# Designing a nanobody against a bacterial YCII-related domain

The surface this nanobody covers is mostly helical, with a hydrophobic patch beside a stretch rich in charged side chains. It belongs to a bacterial YCII-related domain-containing protein.

Target sequence: MFVLILKYVASIEKIDELIPAHRQFLDKYYLRNKFICSGAQVPRTGGIILCNANDKEEVKQIIAEDPFYIFKVAKYDILEFIPSKYAPDFESFI

Starting nanobody: QVQLVESGGGLVQAGGSLRLSCAASGSTDNIDYMGWYRQAPGKERELVAAILSDSGRTYYADSVKGRFTISRDNAKNTVYLQMNSLKPEDTAVYYCAANVEDEDYNYWGQGTQVTVSS

Residues are numbered sequentially along each chain, not by an antibody scheme. The target's P67, I70 and F71 form the patch, which faces the binder's CDR1, CDR2 and nearby framework. The target's S11, E13, K14 and E17 meet CDR3 and the framework.

All structures and effects described here come from computation, with none measured by experiment. Each variant is built on the running best and compared with it, and every substitution is in the binder.

## Residues facing F71 and S11

Y33 in CDR1 packs on the target's F71. What happens with Y to W at position 33?

Result: The substitution is predicted to be strongly beneficial, and this variant becomes the running best. W33 still packs on F71, and the binder's Y37 gains a hydrogen bond to the backbone of the target's E17. The larger ring probably covers F71 more fully and may settle the neighbouring framework against the target.

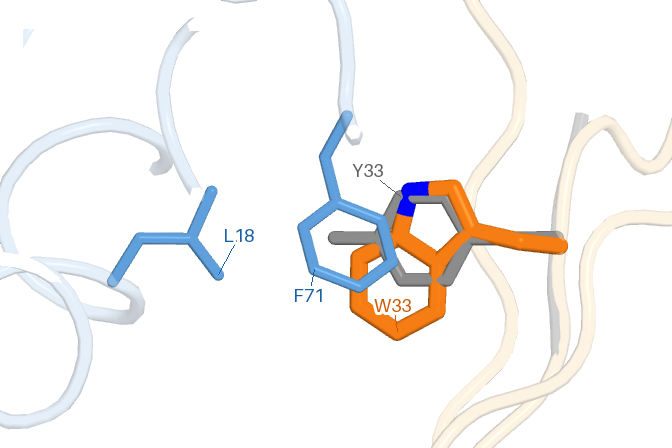
Y to W at position 33, with the old side chain in gray, the new one in orange and the target's L18 and F71 in blue. Each close-up shows one of several predicted models, with close polar atoms joined by dashes; the text goes by what most predictions agree on, which may be fewer bonds.

D104 in CDR3 rests against the target's S11 and makes a backbone hydrogen bond to it. How does D to E at position 104 fare?

Result: It is predicted to be neutral, so D104 stays. E104 keeps the bond but brings its negative charge near the target's E13. A backbone bond need not depend on side-chain length, which may explain the tolerance.

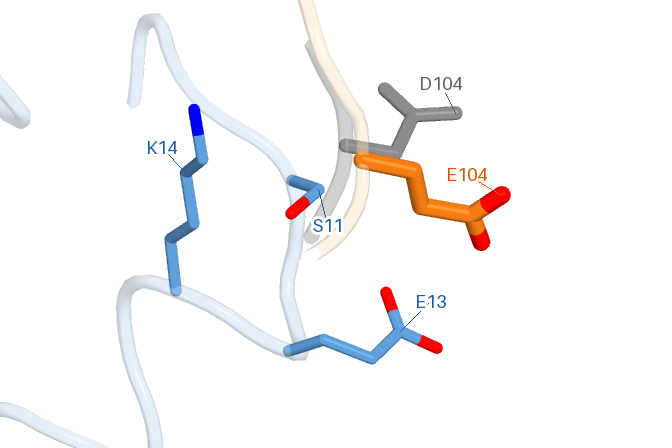
D to E at position 104, with the target's S11, E13 and K14.

## CDR2 and its neighbours along the patch

The binder's L52 packs on the target's F71, Y59 on P67 and F71, and Y105 on E13. What follows from L to M at position 52, Y to P at position 59 and Y to H at position 105?

Result: Together they are predicted to be strongly deleterious. M52 and P59 both touch I70 and F71, and the binder's L47 reaches A21, but position 59 loses P67 and H105 only grazes E13 and K14. Losing the ring at 59 is a plausible cause, although the effects cannot be separated.

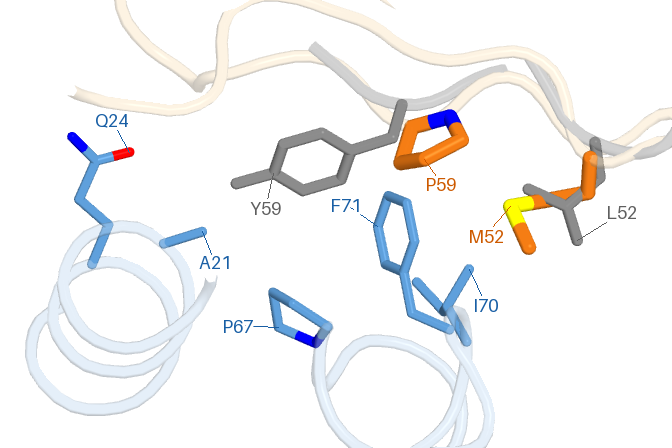
Y to P at position 59 and L to M at position 52, with the target's P67, I70 and F71.

The binder's W33 and A50 both touch F71, while V100 makes a backbone hydrogen bond to the target's K14. What comes of W to L at position 33, A to I at position 50 and V to Y at position 100?

Result: This variant is predicted to be strongly deleterious, and no reliable binding arrangement emerges. A smaller residue at 33 and a bulkier one at 50 could both spoil the fit around F71, but there are no dependable contacts to confirm this.

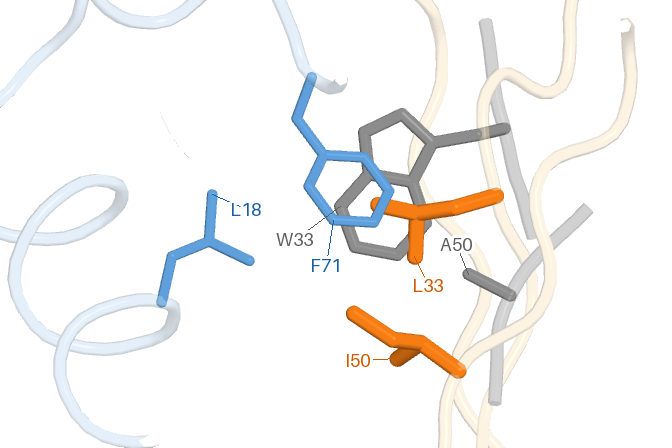
W to L at position 33 and A to I at position 50, with the target's L18 and F71.

R57 in CDR2 hydrogen-bonds to the backbone of the target's A64 and packs on I70. V100 bonds to K14, and Y105 lies on E13. What is the effect of R to F at position 57, V to F at position 100 and Y to S at position 105?

Result: The combination is predicted to be deleterious. F100 keeps the backbone bond, and S105 hydrogen-bonds to E13. F57 still packs on I70, but its ring cannot replace the bond to A64, which may account for part of the loss.

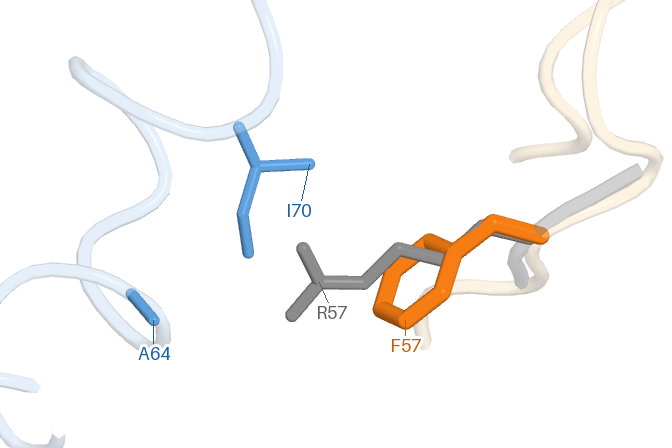
R to F at position 57, with the target's A64 and I70.

The binder's small A50 sits against F71. How does the interface respond to A to E at position 50?

Result: A strongly deleterious effect is predicted, and the binder can no longer be placed with confidence. Glutamate probably forces both bulk and an unpaired charge into a tight, nonpolar space.

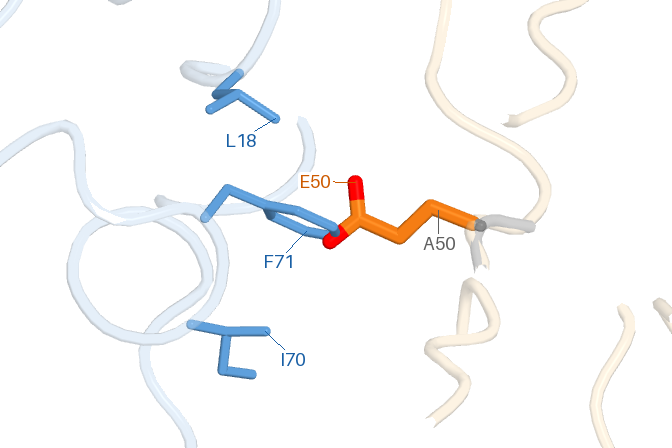
A to E at position 50, laid onto the earlier design's pose, with the target's L18, I70 and F71.

The long side chain of R57 reaches the target's I70 and the backbone of A64. What does R to S at position 57 do?

Result: It is predicted to be strongly deleterious. S57 makes no consistent contact with the target, presumably because it is too short. The earlier F57 variant kept I70 and suffered less, which suggests that reach matters, though it carried other substitutions.

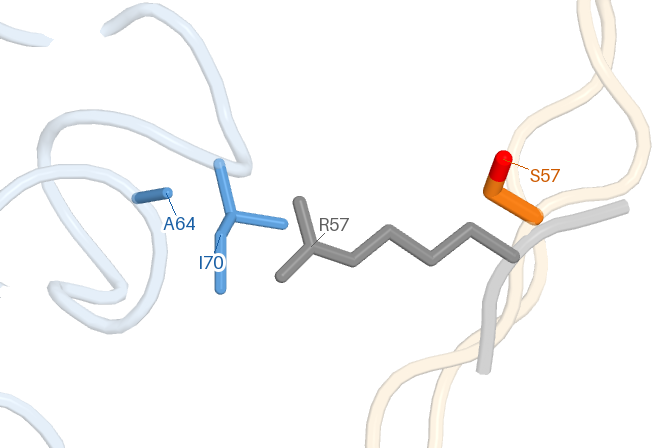
R to S at position 57, with the target's A64 and I70.

L52 touches the target's F71, Y59 spans P67 and F71, and Y105 meets E13. What happens with L to Q at position 52, Y to M at position 59 and Y to F at position 105?

Result: The set is predicted to be strongly deleterious and yields no trustworthy model of the complex. A polar amide at 52 and a flexible chain at 59 may cover the patch poorly, but this variant singles out neither.

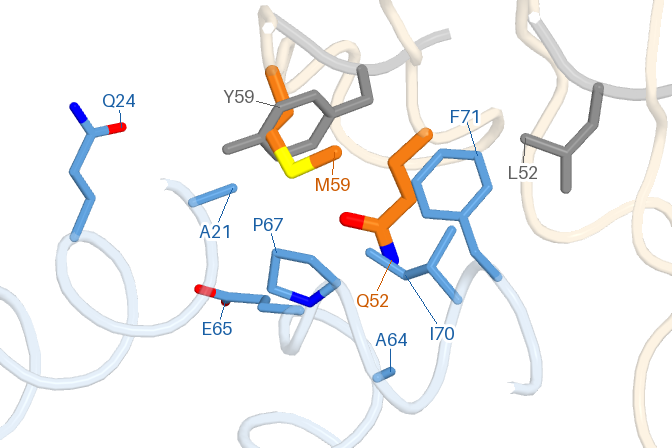
Y to M at position 59 and L to Q at position 52, with the target's P67, I70 and F71.

The ring of Y59 lies across the target's P67 and F71. What about Y to E at position 59 alone?

Result: This substitution is predicted to be strongly deleterious, and the running best still differs from the start only by W33. Like proline before it, E59 touches I70 and F71 but loses P67. An aromatic face probably suits the target's proline ring much better than a carboxylate does.

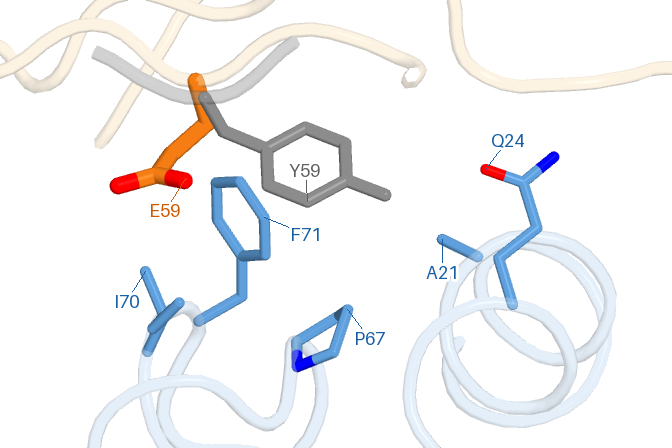
Y to E at position 59, with the target's P67, I70 and F71.

## Residues facing E17 and P67

N106 in CDR3 makes only glancing contact with the target's K14 and E17. How does N to R at position 106 fare?

Result: It is predicted to be beneficial, and R106 joins the running best. The arginine forms a salt bridge with E17, hydrogen-bonds to the backbone of K14 and packs on K14 and L18. The binder's N99 also gains a hydrogen bond to K14. Length and positive charge together seem to engage a site that asparagine scarcely reaches.

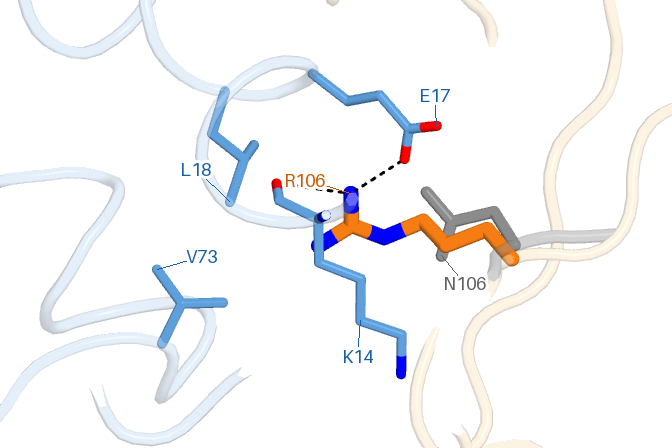
N to R at position 106, with the target's K14, E17, L18 and V73.

L52 packs on the target's F71, Y59 on P67 and F71, and D104 both touches and bonds to S11. What comes of L to F at position 52, Y to W at position 59 and D to E at position 104?

Result: The trio is predicted to be beneficial, and all three are carried forward. F52 touches I70 and F71, W59 spans A21, P67 and F71, and E104 keeps the backbone bond, while the binder's R57 stops packing on I70. Since E104 alone was neutral earlier, broader aromatic cover of the patch is the likelier explanation.

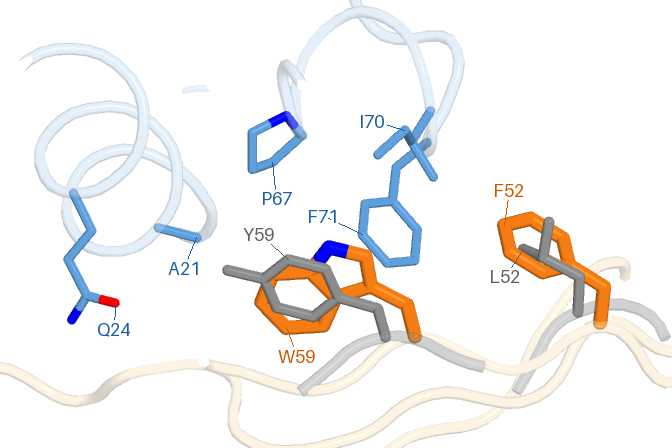
Y to W at position 59 and L to F at position 52, with the target's A21, P67, I70 and F71.

## CDR3 around K14

E101 in CDR3 just brushes the target's K14 and K72. What follows from E to Q at position 101?

Result: Removing the charge is predicted to be neutral, and E101 is kept. Q101 stays equally peripheral, suggesting that the glutamate gains little from the nearby lysines.

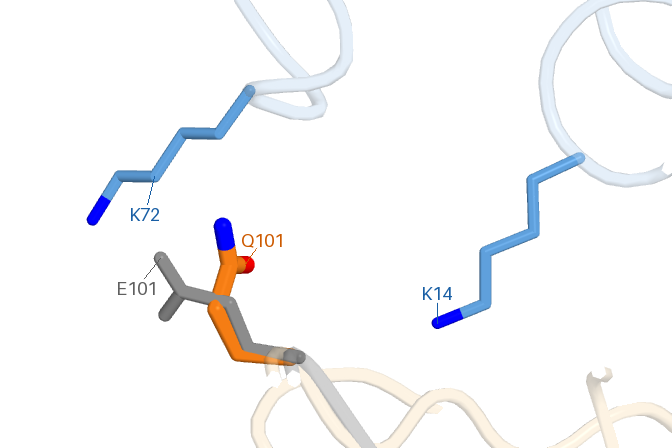
E to Q at position 101, with the target's K14 and K72.

The binder's E103 makes a backbone hydrogen bond to K14. What is the effect of E to D at position 103?

Result: The prediction is neutral, leaving the running best unchanged. D103 keeps the bond, so the exact length of this side chain appears unimportant.

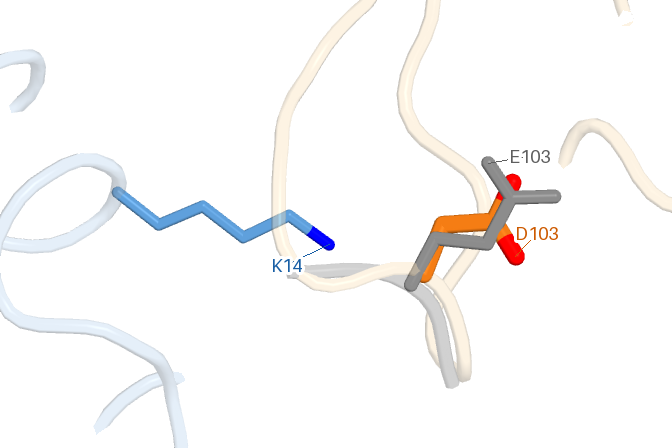
E to D at position 103, with the target's K14.

F52 packs on the target's I70 and F71, E104 bonds to S11, and R106 holds K14 and E17. What happens with F to G at position 52, E to N at position 104 and R to K at position 106?

Result: The variant is predicted to be strongly deleterious, with no credible placement of the binder. Glycine removes a side chain from the patch, and lysine keeps arginine's charge but has fewer hydrogen-bond donors. Either could matter, and N104 cannot be ruled out.

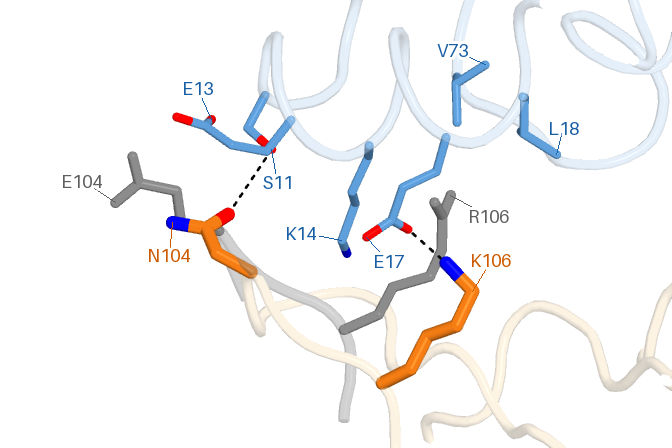
R to K at position 106 and E to N at position 104, with the target's S11, K14 and E17.

The binder's Y105 rests on the target's E13. How does Y to F at position 105 fare alone?

Result: It is predicted to be neutral, and Y105 stays. F105 also packs on E13, so the hydroxyl seems dispensable. This points to Q52 or M59 as the problem in the earlier variant containing F105.

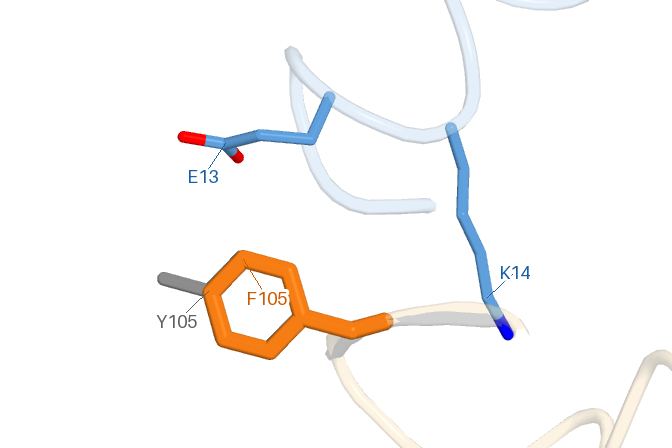
Y to F at position 105, with the target's E13 and K14.

E101 sits at the fringe of the target's K14 and K72. What does E to Y at position 101 do?

Result: A neutral effect is predicted, so the substitution is not adopted. Y101 packs on K72, but a new contact at the rim, perhaps largely exposed to water, need not improve a design.

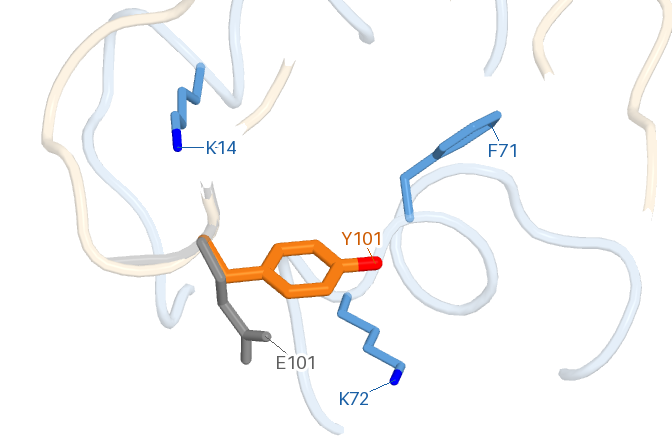
E to Y at position 101, with the target's K14, F71 and K72.

## Side chains around F71

W33 lays its ring against the target's F71. What comes of W to V at position 33?

Result: This is predicted to be strongly deleterious, and the modelled complex becomes unreliable. Valine is hydrophobic but probably too short to fill the space. Together with the gain from tyrosine to tryptophan, this suggests a need for a large aromatic surface.

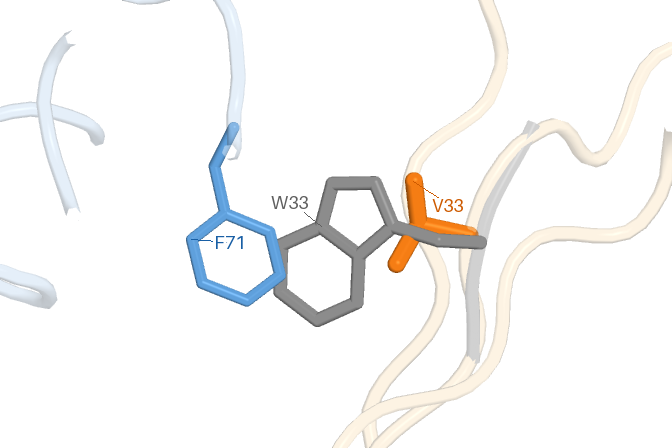
W to V at position 33, laid onto the earlier design's pose, with the target's F71.

F52 contacts the target's I70 and F71. What happens with F to L at position 52, which restores the starting residue?

Result: The reversal is predicted to be neutral, and F52 is retained. L52 packs on F71 alone, while the binder's R57 regains I70, W33 touches L18 and Y60 makes a backbone hydrogen bond to Q24. With positions 52 and 104 each neutral when changed singly, W59 is the likeliest source of their shared gain, though it is never tested alone.

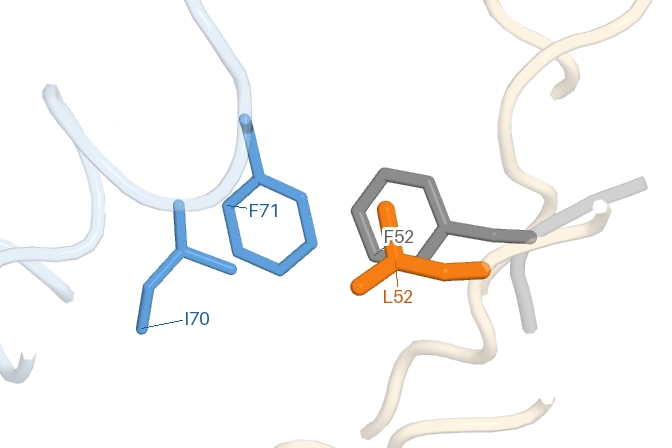
F to L at position 52, with the target's I70 and F71.

## What this target wants from a binder

The best design overall carries W33, F52, W59, E104 and R106. It is predicted to be much better than the start, with a confidently modelled interface.

Final nanobody: QVQLVESGGGLVQAGGSLRLSCAASGSTDNIDWMGWYRQAPGKERELVAAIFSDSGRTWYADSVKGRFTISRDNAKNTVYLQMNSLKPEDTAVYYCAANVEDEEYRYWGQGTQVTVSS

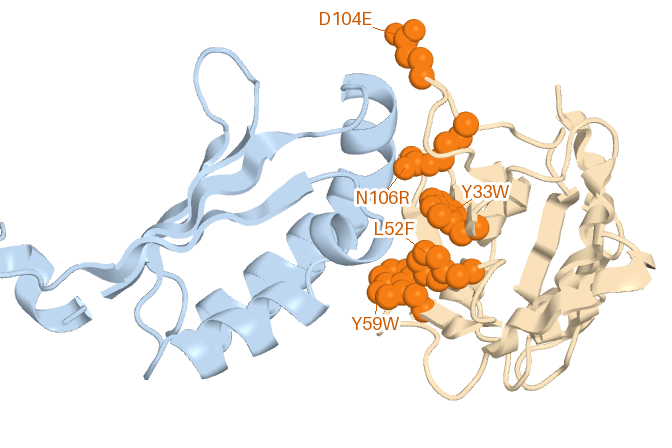
The final complex, with the target in pale blue, the binder in pale orange and the side chains that differ from the start as orange spheres.

The predictions favor a close hydrophobic enclosure around the target's F71. That means tryptophan at binder position 33, a small residue such as alanine at 50, leucine or phenylalanine at 52, and a large aromatic at 59 that also covers P67. The framework's L47 adds to this packing.

On the charged stretch, they favor arginine at 106, pairing with the target's E17 and bonding to the backbone of K14. The binder's Y37 and W108 also pack on E17, and its E44 forms a salt bridge with R23. Positions 100, 103 and 104 supply backbone hydrogen bonds to K14 and S11. Either acidic residue serves at 103 and 104, tyrosine or phenylalanine suits 105, and 101 accepts varied side chains.

The predictions argue against a small side chain at 33, an acidic one at 50 or 59, and serine in place of R57, although that arginine is not among the final design's steady contacts. Above all, they favor keeping F71 well covered and keeping charge away from it.